# Fitting a helical minibinder to elongation factor P

The binder covers a patch of strands and loops on elongation factor P from Vesicomyosocius okutanii subsp. Calyptogena okutanii, where aromatic and aliphatic side chains lie among acidic and polar ones. Two helices of the 67-residue binder rest across this surface.

Target sequence: MDKYSINQFKNGLKLMLDSNPCSILNNEIVKPGKGQAFNRVKFKDLITGKTLIKTFKSGEFLEGADVMELDLQYLYNDGNAWNFMDPHSFEQYIIDGITVSSVKGYLVEQDICIVTLWNDNPISITPPNHVILEVFDTDPGLKGDTIGASGKPATMNTGVVLQVPLFVSIGDKVKVDTRINEYAGRA

Starting binder: QRERRRERREEVEKKAKKLLRVFGANLKRLRERKKEGMSDDEVKRILKNLLKVVIQYFKKLLKELDQ

Modelled complex:
Amino acid sequence: MDKYSINQFKNGLKLMLDSNPCSILNNEIVKPGKGQAFNRVKFKDLITGKTLIKTFKSGEFLEGADVMELDLQYLYNDGNAWNFMDPHSFEQYIIDGITVSSVKGYLVEQDICIVTLWNDNPISITPPNHVILEVFDTDPGLKGDTIGASGKPATMNTGVVLQVPLFVSIGDKVKVDTRINEYAGRA
Amino acid sequence: QRERRRERREEVEKKAKKLLRVFGANLKRLRERKKEGMSDDEVKRILKNLLKVVIQYFKKLLKELDQ
């Protein structure tokens, strides 16, 4: 059982906080004019995705979290489960639809994703920052009376909806920023 | 030197066997989904992706033997 004191805290360290695995996002030493110095630490809760801020003084410690982040290739969805494979060991990972639900629209076959495991169970998937998606449905663009319009909604072949420039047509391949769900250019 | 070459060859053989087992398991799964009503077009799409993956990694294994 690994324990970490505040002088070991650094960005990316995986720690247990309130029964959840968390990752340090930022560690700041605060020295007030009066009173004892303390560390203000920003965490990401790896289960909820929410950010937490906690303070720590000398002598406090947290237990390490058994978290692994693996680069896995997405192979396919067969209607029941989402199949991934480690590109080096060829180990397969079958991940359920609940775990992929928030990002399934960005999963493109053969792309490498980061899969986060806690105690050997997949808990989240991070798609590439950019993916190439095909436009399944969109309007042809408005004539004459759409003043000030800079875009239109388009539905991608994966079901994701985002704003695209008016020149984008059905069948086009577009680059999408998966972090903010935005058009990032033509493919 | 010769020990390193033998270890590399044995590692490539192990990976190739694993890749073949993974491909076979996915073919079996795909046949089961077809029996459950998956469309012929979706079956073909998934099979094409699986073949591309297998080809990609056998090419990588061939390069590893040349090193």

All structures here are computed, and each outcome comes from comparing modelled interfaces, with nothing measured. Every variant mutates the baseline, the best binder so far.

## 1. L19I, R45M, I46V and L50M

Relative to the baseline, the variant with L19I, R45M, I46V and L50M is predicted to bind far worse. In the starting binder, Leu19 of helix 1 touches target Phe90. On helix 2, Ile46 and Leu50 meet target Tyr76, and Arg45 forms a salt bridge with target Glu109. Methionine cannot keep that bridge, and the other mutations reshape hydrophobic contacts. No reliable pose emerges to separate these effects.

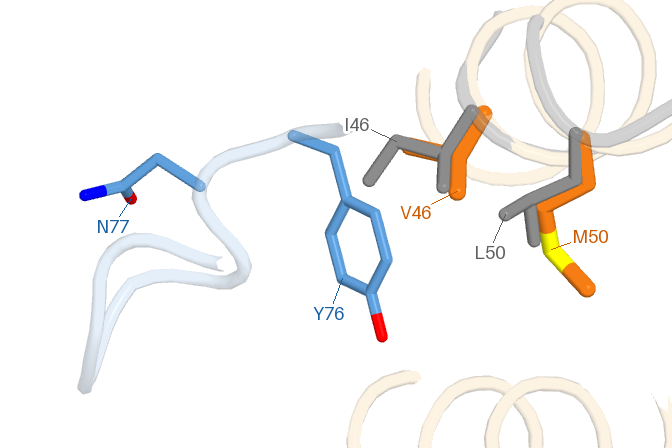
I46V and L50M, overlaid on the baseline pose near Tyr76 and Asn77, with old side chains gray, new ones orange and target residues blue. The close-ups each come from a single predicted structure, whose polar contacts are dashed; the text counts only contacts that most of the models share.

## 2. L19A, N26T, E36Y and N49H

The set L19A, N26T, E36Y and N49H is worth a look, because it sharply impairs predicted binding. Binder Asn26 hydrogen-bonds to target Tyr76 and Gln92, which the shorter threonine may not reach, while alanine offers target Phe90 little surface. Binder Asn49 touches target Glu109, and Glu36 has no steady partner. The variant cannot be placed with confidence, so these explanations are tentative.

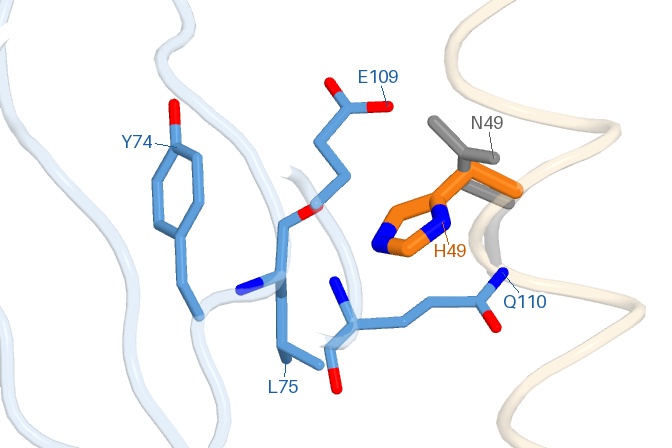
N49H, overlaid on the baseline pose near target Leu75, Glu109 and Gln110.

## 3. L19E and Y57Q

Introduced into the baseline, L19E and Y57Q produce a large predicted loss in binding and leave the pose uncertain. Binder Tyr57, on helix 2, hydrogen-bonds to target Gln73 and nestles against Met85, Pro87 and Phe90. Removing its ring while putting a charge at position 19 plausibly strips Phe90 of hydrophobic cover.

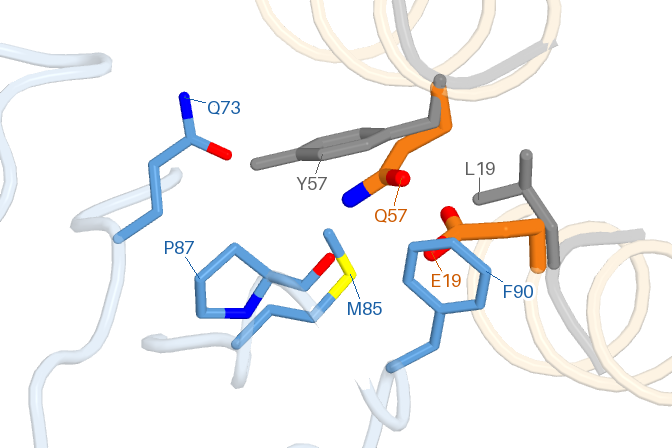
Y57Q and L19E, overlaid on the baseline pose near target Gln73, Met85, Pro87 and Phe90.

## 4. V22N, N26T, V53H and Y57S

Carrying V22N, N26T, V53H and Y57S, the binder is expected to bind far worse than the baseline. Its Val22 only grazes the target, but Val53 lies against target Leu75 and Gln110. Both become polar as the Asn26 amide and Tyr57 ring disappear, and no convincing pose remains.

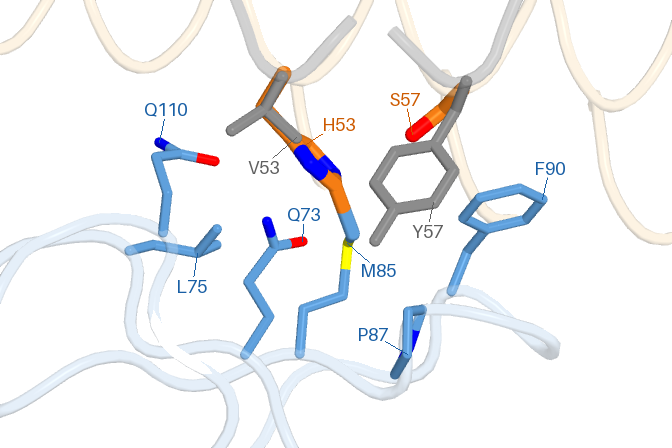
V53H and Y57S near target Gln73, Leu75, Phe90 and Gln110.

## 5. K15R, R45K, I46L and Q56E

With K15R, R45K, I46L and Q56E installed, the binder is predicted to be much inferior. Position 15 trades contact with target Phe90 for a hydrogen bond to the His88 backbone. Binder Lys45 hardly reaches target Glu109, and Glu56 loses a faint contact with target Gln73. Binder Leu46 still meets target Tyr76, but Leu50 no longer does. Even conservative swaps seem able to disturb this fit.

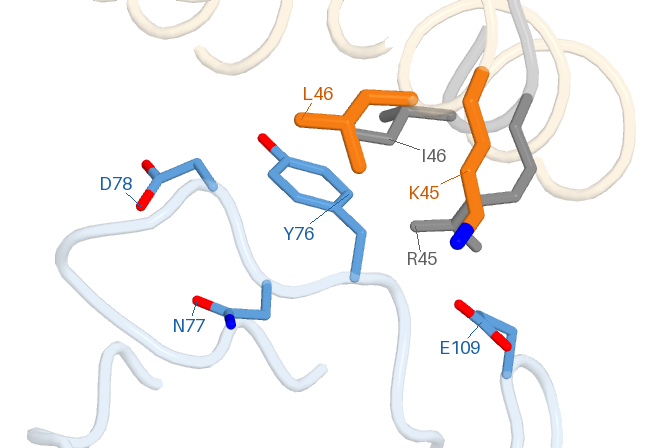
I46L and R45K near target Tyr76, Asp78 and Glu109.

## 6. E36D and K52R

Relative to the baseline, the variant with E36D and K52R is expected to bind about the same. Binder position 36 still lacks a steady partner, and Arg52 brushes target Gln110 as lysine did. Binder Lys15 loses touch with target Phe90 at no evident cost. The starting design remains the baseline.

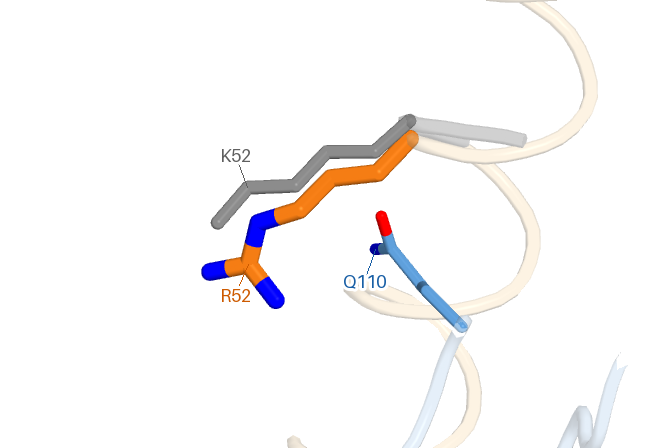
K52R beside target Gln110.

## 7. K15F, R29H, M38R and I46Y

Together, K15F, R29H, M38R and I46Y merit a look, because they greatly weaken modelled binding. Binder Met38, in the loop between the helices, rests on target Asp78, which Arg29 only skims. Bulky rings at positions 15 and 46 might crowd target Phe90 and Tyr76, but without a dependable pose no mutation can be singled out.

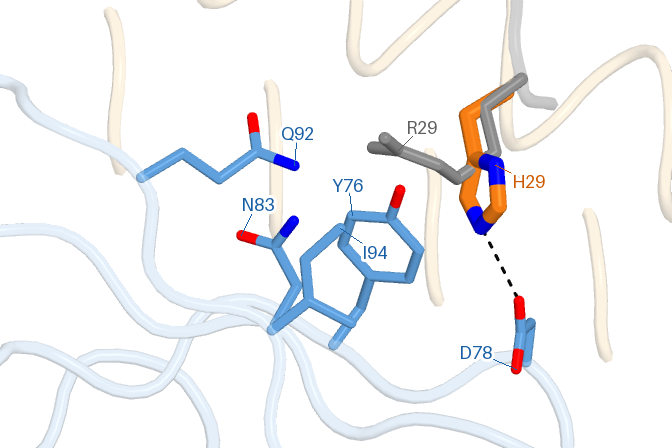
R29H near target Tyr76, Asp78, Asn83 and Ile94.

## 8. L19R and L50F

Introduced into the baseline, L19R and L50F cause a steep predicted drop in binding. One puts a charge where leucine met target Phe90, and the other enlarges a side chain against target Tyr76. The pose becomes unreliable, perhaps because both rings are better served by leucine.

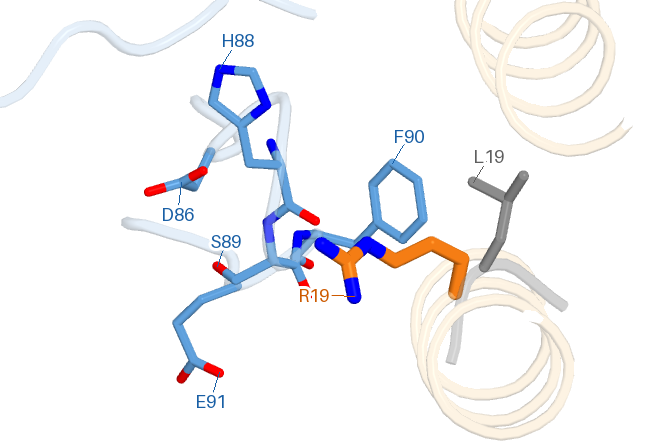
L19R, overlaid on the baseline pose near target Ser89, Phe90 and Glu91.

## 9. K15L and N49T

Carrying K15L and N49T, the binder is predicted to bind better than the baseline. Binder Leu15 keeps lysine's contact with target Phe90 and adds Ser89, while Thr49 gains a hydrogen bond to target Glu109. Binder Val53 slips away from target Gln110. Either the added nonpolar surface or the new hydroxyl could account for the gain, and both mutations enter the baseline.

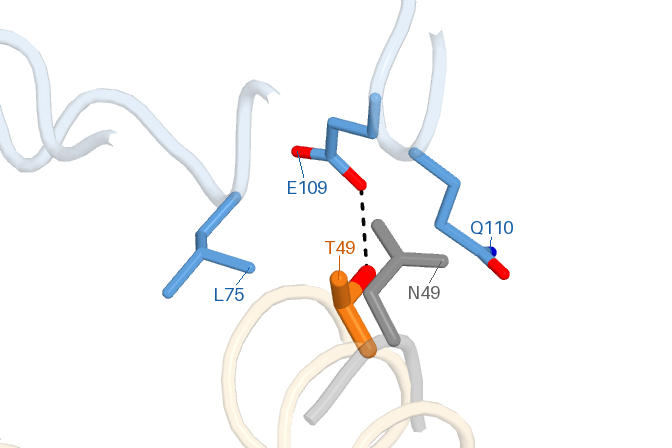
N49T near target Leu75, Glu109 and Gln110.

## 10. V22T and R29H

With V22T and R29H installed, the binder is expected to be roughly equivalent. In this baseline, Val22 contacts target Phe90 and Gln92, and Arg29 forms a salt bridge with target Asp78. Thr22 instead hydrogen-bonds to the Phe90 backbone, while His29 touches and hydrogen-bonds to Asp78. The exchanges appear to balance, and neither is kept.

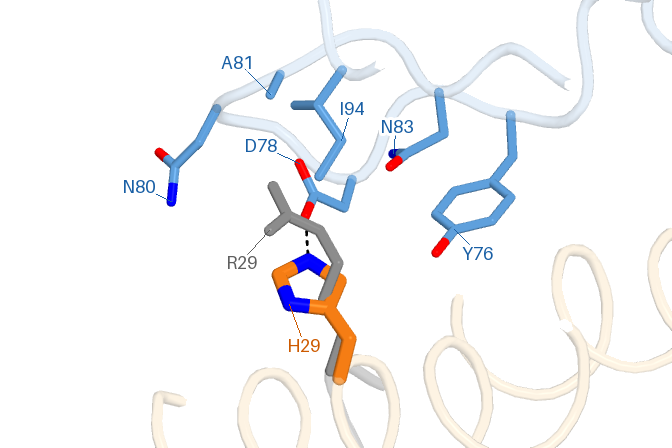
R29H near target Tyr76, Asp78 and Asn83.

## 11. K18R and V22I

Relative to the baseline, the variant with K18R and V22I is predicted to bind worse. Binder Arg18 stays against target Phe90 but swaps lysine's salt bridge with Glu91 for a hydrogen bond to the Ser89 backbone. Binder Ile22 retains target Gln92 but loses Phe90, and Arg29 loses its bridge to target Asp78. Weaker charge pairing may explain the decline.

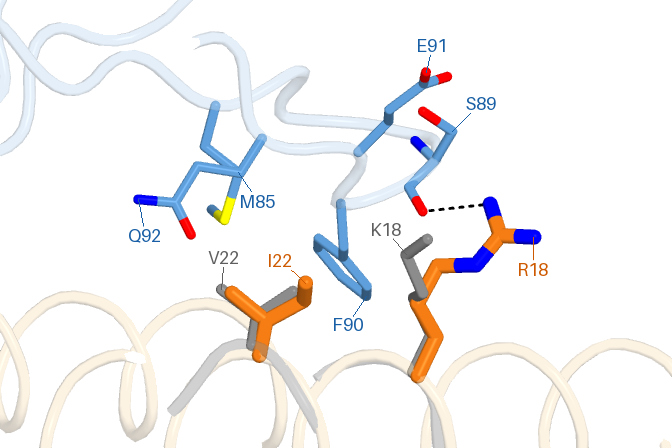
K18R and V22I near target Ser89, Phe90, Glu91 and Gln92.

## 12. L19E and V22S

The pair L19E and V22S deserves a look, because it severely impairs computed binding. Both replace hydrophobic neighbours of target Phe90 with polar groups, and no trustworthy pose results. Tyr57 is intact this time, which strengthens the suspicion that binder position 19 needs a nonpolar side chain, although V22S may contribute.

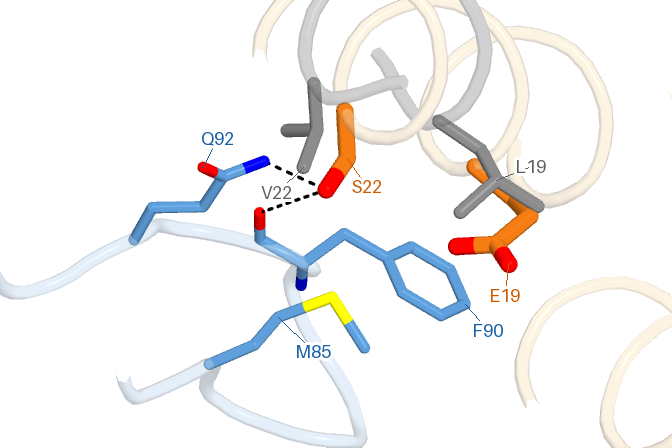
V22S and L19E near target Met85, Phe90 and Gln92.

## 13. R29H, R33L, K34A and K52E

Introduced into the baseline, R29H, R33L, K34A and K52E produce a predicted gain in binding. Binder His29 replaces the salt bridge to target Asp78 with a hydrogen bond and leans on Tyr76. Leu33 touches Asp78 as arginine did, and Ala34, like the lysine before it, has no steady contact.

On helix 2, Glu52 turns a glancing contact with target Gln110 into a hydrogen bond. Binder Val53 regains Gln110, while Thr49 picks up target Leu75 and loses its hydrogen bond to Glu109. R29H also appeared in a neutral variant and a much poorer one, so credit belongs to the combination, which becomes the baseline.

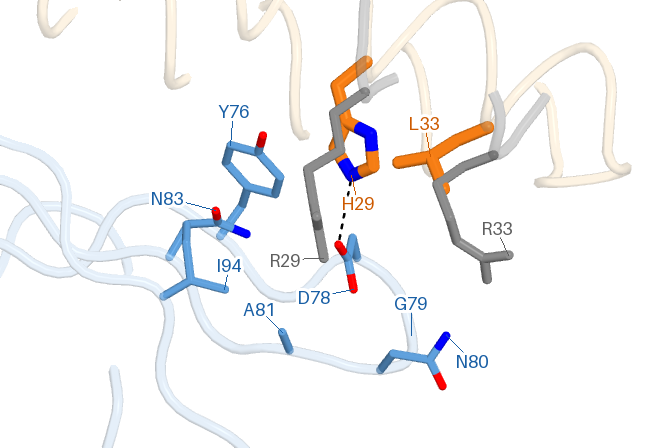
R29H and R33L near target Tyr76, Asp78 and Asn83.

## 14. K18N, V22Y, R45S and L50A

Carrying K18N, V22Y, R45S and L50A, the binder is modelled to bind far worse than the baseline. The mutations remove the charges paired with target Glu91 and Glu109, put a large ring where valine met target Gln92, and shrink a partner of Tyr76. With the pose unresolved, any of these could be responsible.

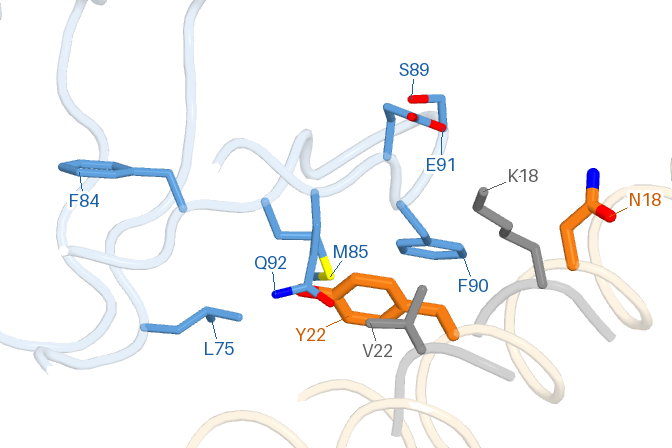
K18N and V22Y, overlaid on the baseline pose near target Phe90, Glu91 and Gln92.

## 15. L50F and Y57D

With L50F and Y57D installed, the binder is predicted to be far inferior, with no credible pose. Phenylalanine may crowd target Tyr76, while aspartate brings a short, charged side chain to where tyrosine covered target Met85, Pro87 and Phe90.

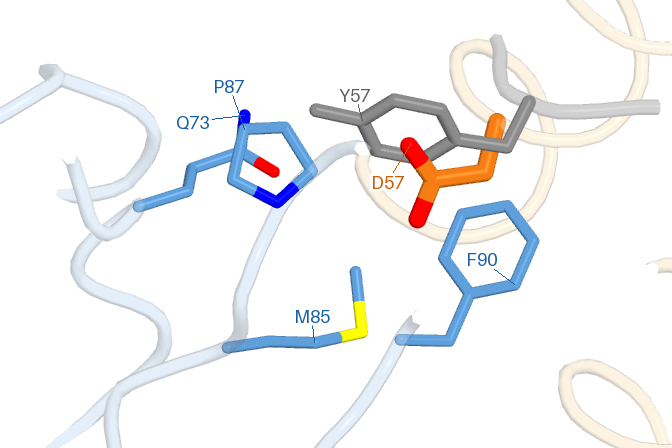
Y57D, overlaid on the baseline pose near target Gln73, Met85, Pro87 and Phe90.

## What this target wants

Variant 13 is the best design, combining K15L, R29H, R33L, K34A, N49T and K52E. Its interface is modelled with confidence, and it is predicted to bind far better than the start.

Final binder: QRERRRERREEVEKLAKKLLRVFGANLKHLRELAKEGMSDDEVKRILKTLLEVVIQYFKKLLKELDQ

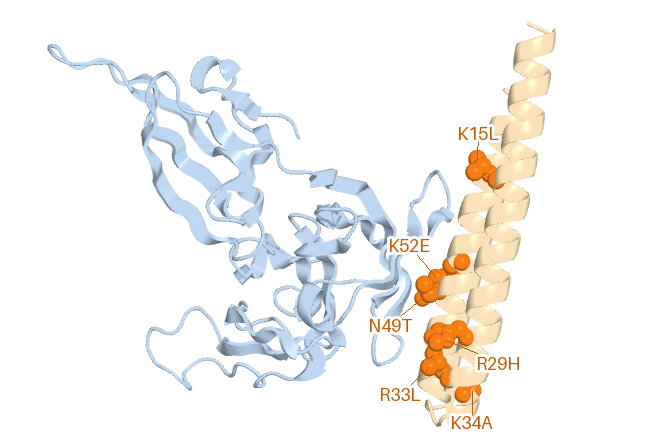
The final complex, with the target pale blue, the binder pale orange and side chains that differ from the start as orange spheres.

The predictions favor close nonpolar cover for the target's Phe90 and Tyr76. Binder Leu15, Leu19 and Tyr57 surround Phe90, while Ile46 and Leu50 meet Tyr76, and Val53 covers neighbouring Leu75. Every variant altering position 19, 50 or 57 is predicted to fare far worse, although none changes one alone.

Around these contacts, the models prefer polar partners of suitable reach: binder Lys18 and Arg45 for target Glu91 and Glu109, Asn26 for Tyr76 and Gln92, and the Tyr57 hydroxyl for Gln73. The gains come in groups, with Leu15 and Thr49 first, then His29 and Leu33 beside target Asp78, Ala34 with no steady contact, and Glu52 facing target Gln110.

The predictions argue against placing charge at binder position 19, losing the ring at 57, resizing Leu50, or assuming that lysine and arginine are interchangeable in the salt bridges.